Researcher: A tryptophan sits in a loop at this site, along with several tyrosines and acidic residues. The target is a gamma-glutamylcyclotransferase family protein from Spirosomataceae, and the design is a 64-residue minibinder.

Target sequence: MEKLYNLFTYGTLMQGFDNPYARKLRLSANYIGKGYFNGKLFRVEWYPGALYEPDAPTRVHGEIYQLNSLEILNELDEYEDVLEDEAASLYVRKVVPVRCSQELVRDSQEVIIPCWAYLYNQPVTDLPLIENGYFKTTP

Starting binder: KAPTPEDVAEILRIVREARTEPEFAALMRQEFGEQGLDMGYAHMYEVAFRKVQRKRKKEEEANQ

The predicted pose of the binder on its target:
Amino acid sequence: MEKLYNLFTYGTLMQGFDNPYARKLRLSANYIGKGYFNGKLFRVEWYPGALYEPDAPTRVHGEIYQLNSLEILNELDEYEDVLEDEAASLYVRKVVPVRCSQELVRDSQEVIIPCWAYLYNQPVTDLPLIENGYFKTTP
Amino acid sequence: KAPTPEDVAEILRIVREARTEPEFAALMRQEFGEQGLDMGYAHMYEVAFRKVQRKRKKEEEANQ
Repeated sequence: MEKLYNLFTYGTLMQGFDNPYARKLRLSANYIGKGYFNGKLFRVEWYPGALYEPDAPTRVHGEIYQLNSLEILNELDEYEDVLEDEAASLYVRKVVPVRCSQELVRDSQEVIIPCWAYLYNQPVTDLPLIENGYFKTTP
Repeated sequence: KAPTPEDVAEILRIVREARTEPEFAALMRQEFGEQGLDMGYAHMYEVAFRKVQRKRKKEEEANQ
């Protein structure tokens, strides 16, 4: 089984954010492009949380990176508060099928790329849904 | 934008004083509002608060 070097980020690790972890990701990976997975995106105070739901009518949009090394995942796990006790974790890191438009338009066929993604792991019942699936730095 | 040394000092005070997630969120909002701190930095400090909370829980259990 091949190791997975693809990371999908939909929140504060994206381009446009200037925090130490976002900067380190950009230094440790190659930006591949934009993509999405079927799911729900919620606002958790100042940062987002996504659920992977393949049957959802909504999408979670973000950025695909190809990591130069898997070691950065240890640091990103710290940033996302991924714990050995999964139930207590703020986020969990899972593989999701990300749809990426390769076409510069013409054949409009989406490629499915398996990516690591940090999925929100706390209750969402009272969180605002971001219906268009795009997290932004400011209104 | 990155927090100033004054911002960091105030954030660390809030991390130590807050007892619950809602209280932490309320104090951070009172101090910085929605736009006074970069969202990725706010994320980092939320995680710091969660670490403090886990330490407090372990200390509480050890004293019972």

Modeller: That tryptophan is the target's W46, and the binder meets the site mostly through helix 3. All structures and changes in binding here are computed, not measured.

Researcher: The first trial makes D38E and H43K in the binder. Loop residue D38 grazes the target's D18 and N19. H43, in helix 3, lies against Y47, Y79 and Y91, hydrogen-bonding to E80 and the Y79 backbone. What happens?

Modeller: The variant is a better predicted binder and becomes the current lead. E38 reaches the target's F17 and hydrogen-bonds to N19 and the D18 backbone. K43 stays among the tyrosines, hydrogen-bonds to Y91 and forms a salt bridge with E80. Longer reach and charge pairing could both contribute.

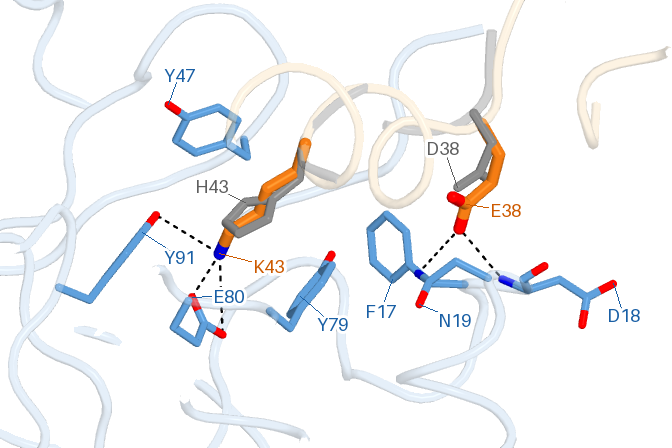
D38E and H43K, with old side chains gray, new ones orange, and target residues including D18, N19, E80 and Y91 blue. Throughout, dashed lines are the polar contacts of just the one model drawn; the text goes by what most predictions agree on, which may be fewer bonds.

Researcher: What about M39L, K43I and R54N, all in helix 3? M39 touches the target's F17, W46, F135 and T137, K43 pairs with E80 among the tyrosines, and R54 pairs with D81 beside L83.

Modeller: They are expected to hurt badly and are dropped. The binder sits differently, and none of the new residues keeps a steady contact. Losing the salt bridges is a plausible cause, though no single substitution can be blamed.

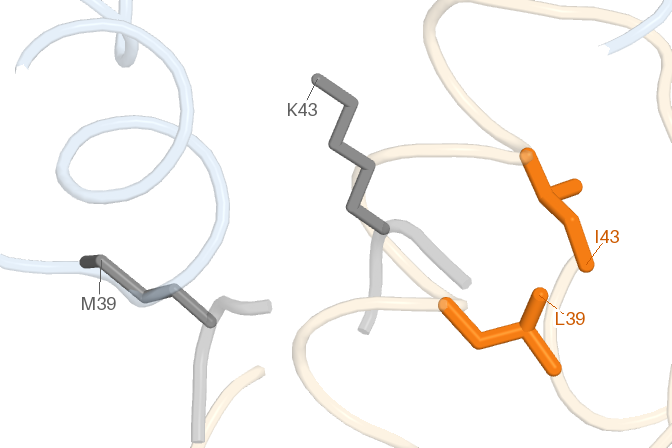
M39L and K43I in an overlay of the binders, with no target residues drawn.

Researcher: And V47I, where the helix 3 valine rests against the target's D81?

Modeller: Predicted binding is about the same, so valine stays. I47 also rests on D81, suggesting that the extra carbon fits but adds little. Elsewhere, binder Y41 gains a hydrogen bond to target R23, while K43 loses its bond to Y91.

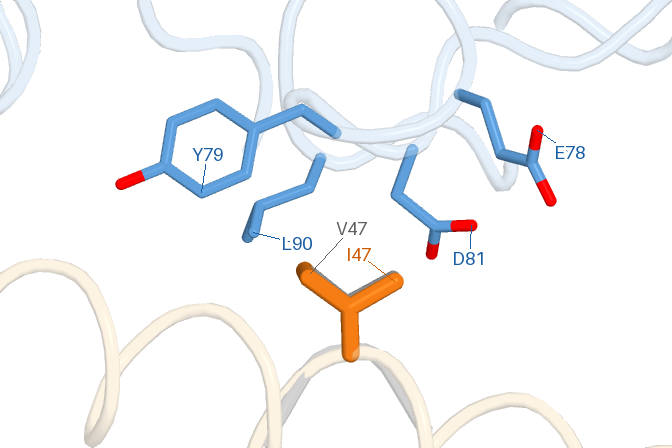
V47I with target E78, Y79, D81 and L90.

Researcher: Take M39Q, M44A and R54N. M39 lies by the target's F17 and W46, M44 in helix 3 covers P20, Y21 and Y79, and R54 pairs with D81.

Modeller: That is a far poorer predicted binder, and the current lead stands. Q39 adds a hydrogen bond to the W46 backbone, but A44 reaches only Y79, N54 merely brushes L83, and K43 loses its Y91 bond. Reduced hydrophobic packing and the missing salt bridge probably outweigh the gain.

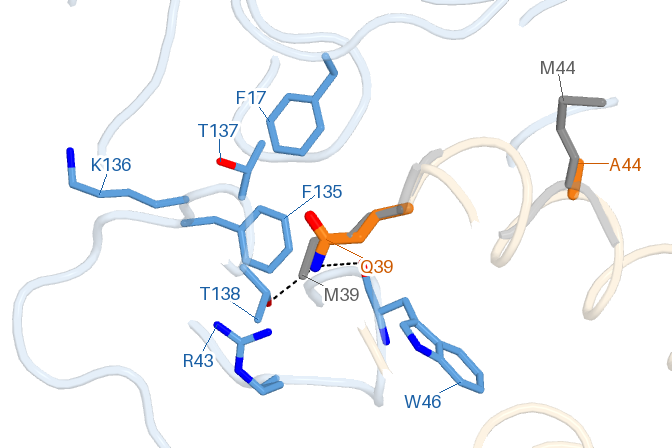
M39Q and M44A with target residues including F17, W46 and F135.

Researcher: A42, in helix 3, sits against the target's W46. What does A42H do?

Modeller: It is expected to help, and it joins the current lead. H42 keeps the packing and adds a hydrogen bond to W46. A ring that can both cover and hydrogen-bond likely suits this tryptophan better than a methyl group does.

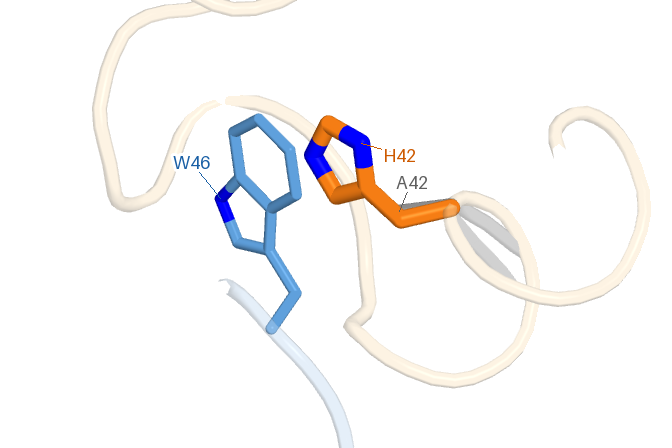
A42H with target W46.

Researcher: How about V47H with R50Y? V47 touches the target's D81. R50, a helical turn along, forms a salt bridge with D81, hydrogen-bonds to the A88 backbone and lies against L90.

Modeller: The pair is expected to hurt severely and is set aside. The binder cannot be placed reliably, so its contacts are unknown. Crowding or lost charge near D81 might be responsible.

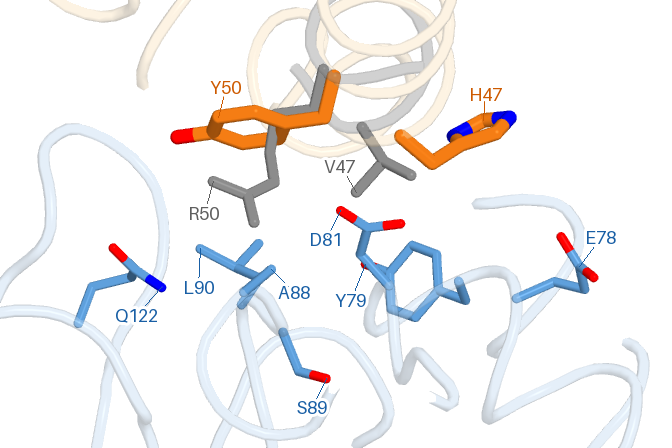
V47H and R50Y in an overlay, with target residues including D81, A88 and L90.

Researcher: What of Q35D, at a loop residue that skims the target's P139?

Modeller: It makes little predicted difference and is not kept. D35 has no steady partner, while binder M39 picks up target T138. The glutamine's glancing contact apparently contributes little.

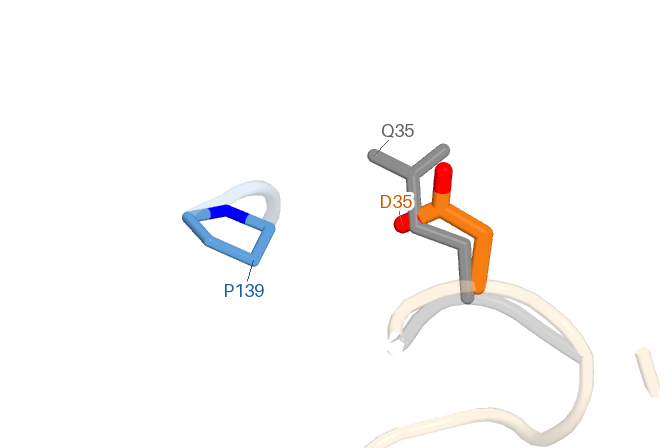
Q35D with target P139.

Researcher: And R16Q, in helix 1, where the arginine has no lasting contact with the target?

Modeller: Expected binding is essentially unchanged, so the current lead stays. Q16 makes no lasting contact either, as fits a position outside the interface.

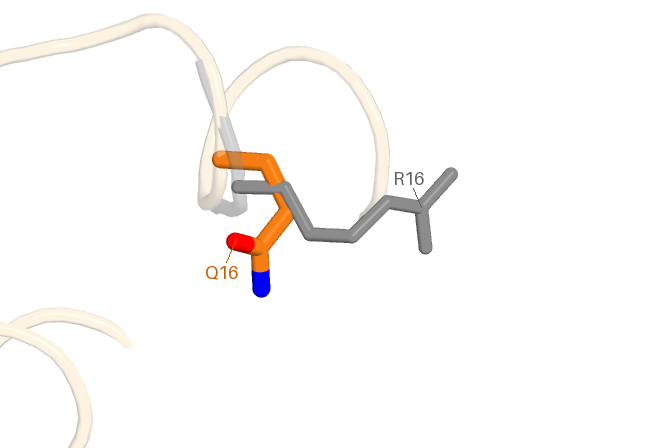
R16Q, with no target residue near enough to draw.

Researcher: Consider E34L, H42Y and R50T. Loop residue E34 grazes the target's W46, H42 hydrogen-bonds to it, and R50 meets D81, A88 and L90.

Modeller: The result is a much poorer predicted binder and is discarded. It has no dependable placement. Replacing R50 is again a suspect, but the substitutions beside W46 could also matter.

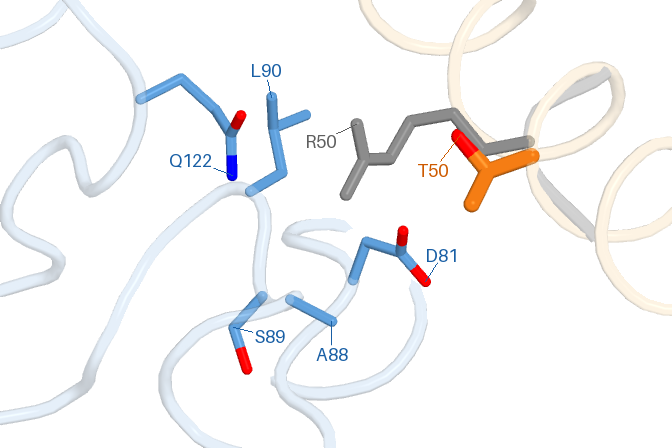
R50T in an overlay, with target residues including D81, A88 and L90.

Researcher: What about R50Y alone, replacing that same partner of the target's D81?

Modeller: By itself it is expected to hurt greatly, so arginine stays. Once more the binder's position is uncertain. This substitution is enough to produce a loss like the one with V47H, probably because a bulky, neutral ring cannot replace a positive charge beside aspartate.

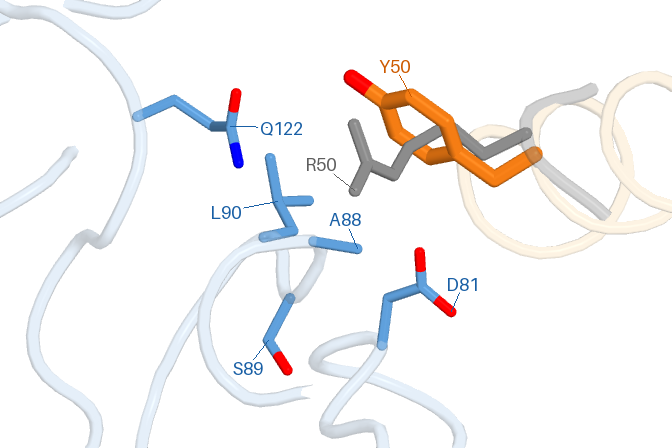
R50Y in an overlay, with target D81, A88, S89, L90 and Q122.

Researcher: Then V47I with R50K? Both old residues contact the target's D81, and R50 also reaches A88 and L90.

Modeller: This is a comparable predicted binder, and the current lead is retained. I47 still meets D81, but K50 only brushes D81 and L90. Binder E38 stops packing against D18, and H42 and K43 lose their hydrogen bonds to W46 and Y91. The contacts don't explain this tolerance, though keeping a positive charge near D81 may be enough.

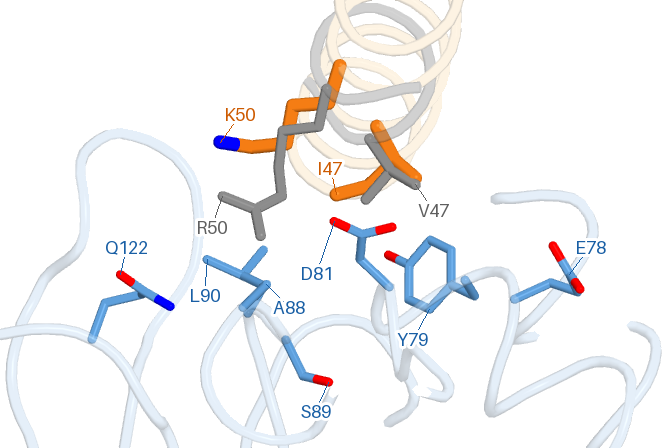
V47I and R50K with target residues including D81, A88 and L90.

Researcher: Next come R16Q, E38D and M39P. R16 has no steady partner, E38 hydrogen-bonds to the target's D18 backbone and N19, and M39 lies against F17, W46 and F135.

Modeller: Together they give a better predicted binder, and all three enter the current lead. D38 keeps those hydrogen bonds, which it lacks in the starting design. P39 touches F17 and W46, and the binder's G33 backbone gains a hydrogen bond to W46. Proline often suits the start of a helix, especially after aspartate, so the pair may settle the turn into helix 3. R16Q is neutral alone, but the other two cannot be separated.

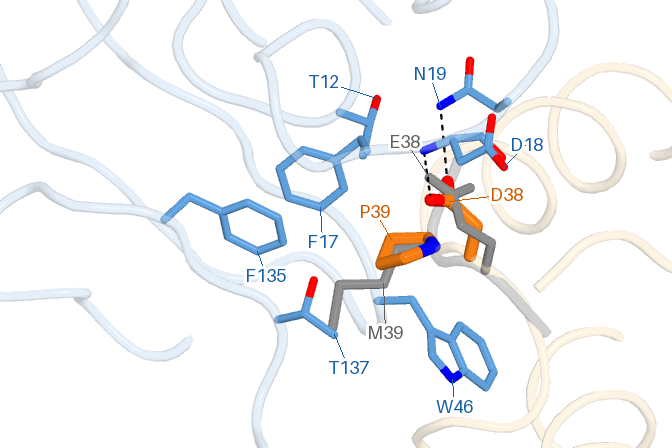
E38D and M39P with target residues including F17, D18, N19 and W46.

Researcher: What follows from R50N and R54K, where both arginines form salt bridges with the target's D81?

Modeller: They are expected to hurt a great deal, and neither is kept. No reliable arrangement of the complex emerges. Lost charge at position 50 is the likelier cause, although R54K is not tested alone.

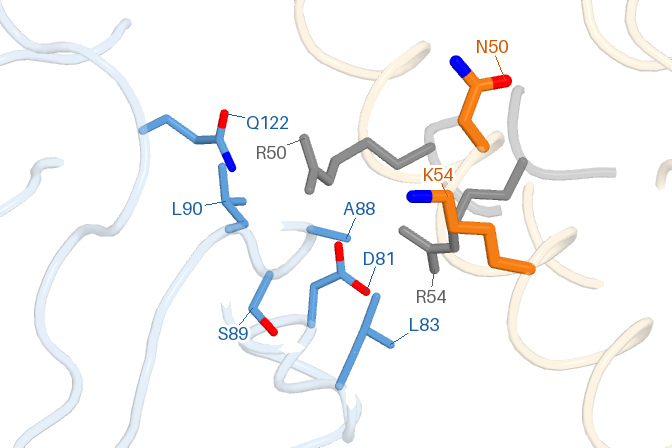
R50N and R54K with target residues including D81, L83 and L90.

Researcher: And E34Q with R50D? E34 lightly touches the target's W46, while R50 pairs with D81.

Modeller: This variant is a far poorer predicted binder and is dropped. Its contacts cannot be assigned with confidence. An aspartate facing D81 would presumably turn attraction into repulsion.

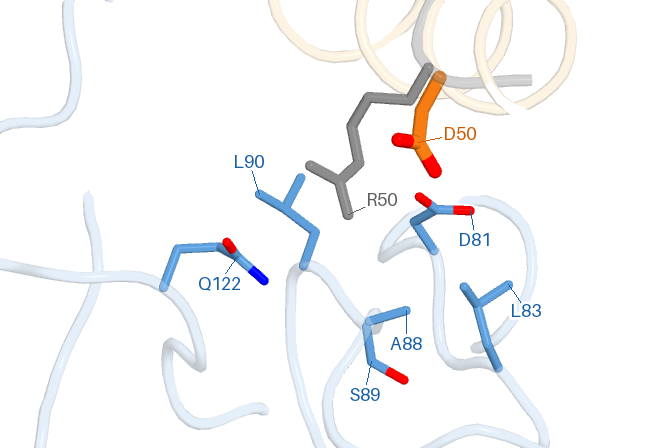
R50D in an overlay, with target residues including D81, A88 and L90.

Researcher: How do E34M, Y41T and V47N fare? E34 skims the target's W46, Y41 in helix 3 rests on N19 and P20, and V47 touches D81.

Modeller: They are expected to hurt, so the current lead holds. M34 packs against E45 and W46, and N47 hydrogen-bonds to the Y79 backbone. Binder A25 and E46 also gain interactions with target W46 and Y47, respectively. However, T41 only grazes D18 and N19, and R50 loses its bond to A88. Those losses may outweigh the gains, since added contacts need not be favorable overall.

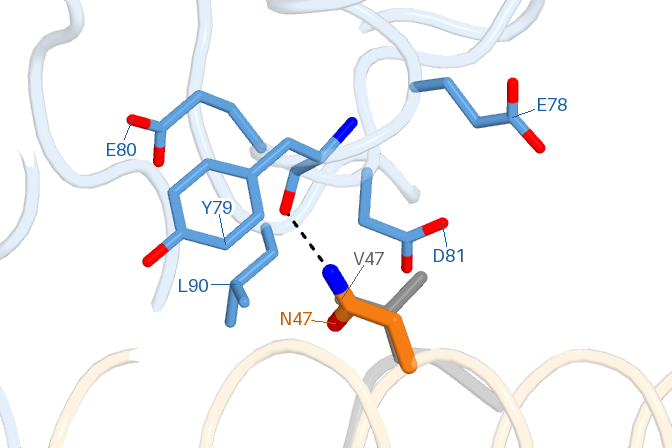
V47N with target residues including Y79, E80 and D81.

Researcher: What about V47I and K51R? V47 meets the target's D81, and K51 in helix 3 forms a salt bridge with E78.

Modeller: That makes a poorer predicted binder, which is not kept. I47 still meets D81, but R51 hardly reaches E78, and the hydrogen bonds from binder G33 and H42 to W46 and from K43 to Y91 disappear. Since V47I alone is neutral in an earlier design, K51R is the likelier cause. Geometry may matter here as well as charge.

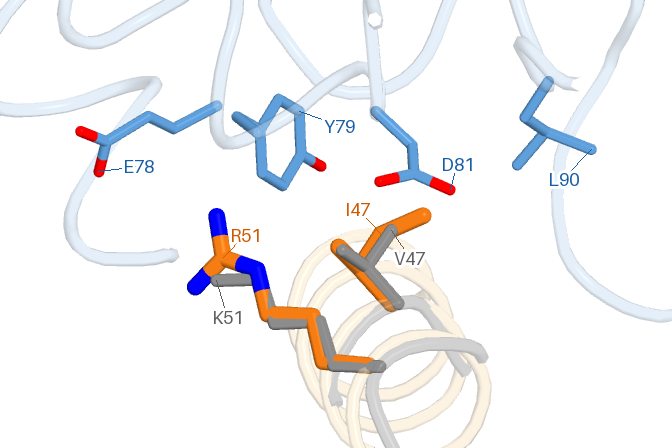
V47I and K51R with target E78, Y79, D81 and L90.

Researcher: And V47I with R50N, again replacing residues that contact the target's D81?

Modeller: The combination is expected to hurt sharply and is rejected. I47 keeps its contact and N50 hydrogen-bonds to D81, but the salt bridge and the A88 and L90 contacts vanish, as do the G33 and H42 bonds to W46. A neutral hydrogen bond seems a weak replacement for positive charge.

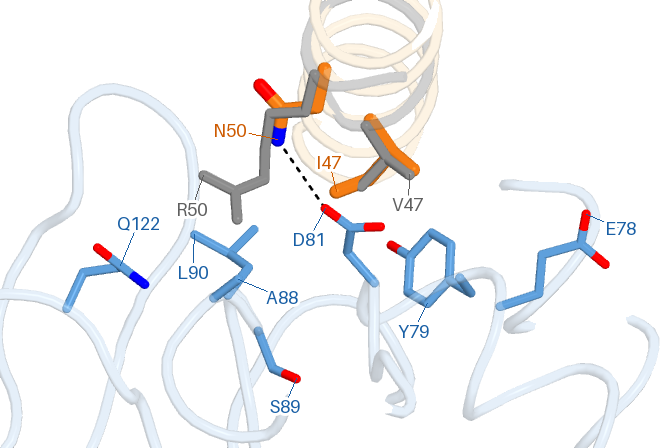
V47I and R50N with target residues including D81, A88 and L90.

Researcher: Take R29Q and M44L. R29, in helix 2, pairs with the target's E45 and leans on W46, while M44 covers P20, Y21 and Y79.

Modeller: Predicted binding stays roughly level, and neither is adopted. Q29 only brushes W46, L44 keeps Y21 and Y79, and the G33 and H42 bonds to W46 are lost. Leucine may preserve enough hydrophobic bulk, but the contacts don't explain why the other losses cost so little.

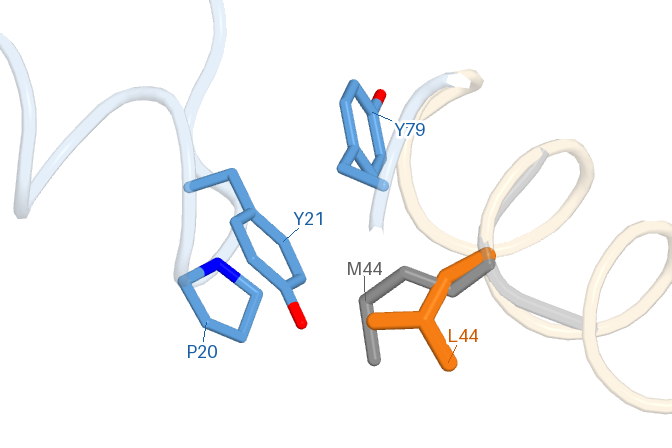
M44L with target P20, Y21 and Y79.

Researcher: Which design is best overall?

Modeller: The one carrying R16Q, M39P, A42H and H43K, with position 38 back at aspartate. It is a far better predicted binder than the start, with a confidently modelled interface.

Final binder: KAPTPEDVAEILRIVQEARTEPEFAALMRQEFGEQGLDPGYHKMYEVAFRKVQRKRKKEEEANQ

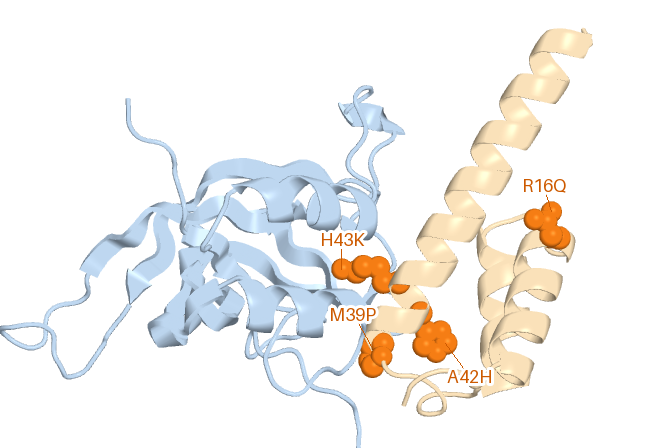
The whole final complex, with the target pale blue, the binder pale orange and side chains that differ from the start as orange spheres.

Researcher: So what does this target want from a binder?

Modeller: The predictions favor a helix presenting positive charges to the target's acidic stretch: binder K43 to E80 among the tyrosines, K51 to E78, and R50 and R54 to D81. The evidence is clearest at position 50, where lysine is tolerated but every variant with a neutral or acidic residue is a far poorer predicted binder.

Around the target's W46 and F17, they favor histidine at binder position 42 and, as a pair, aspartate at 38 and proline at 39. Near the target's P20, they favor an aromatic residue at 41 and a sizeable hydrophobic one at 44. Valine or isoleucine serves at 47.

Above all, the predictions argue against removing the positive charge at 50. They also caution against shrinking 41 or 44, neutralizing 43 or 54, and putting arginine at 51, though those warnings rest on combined substitutions.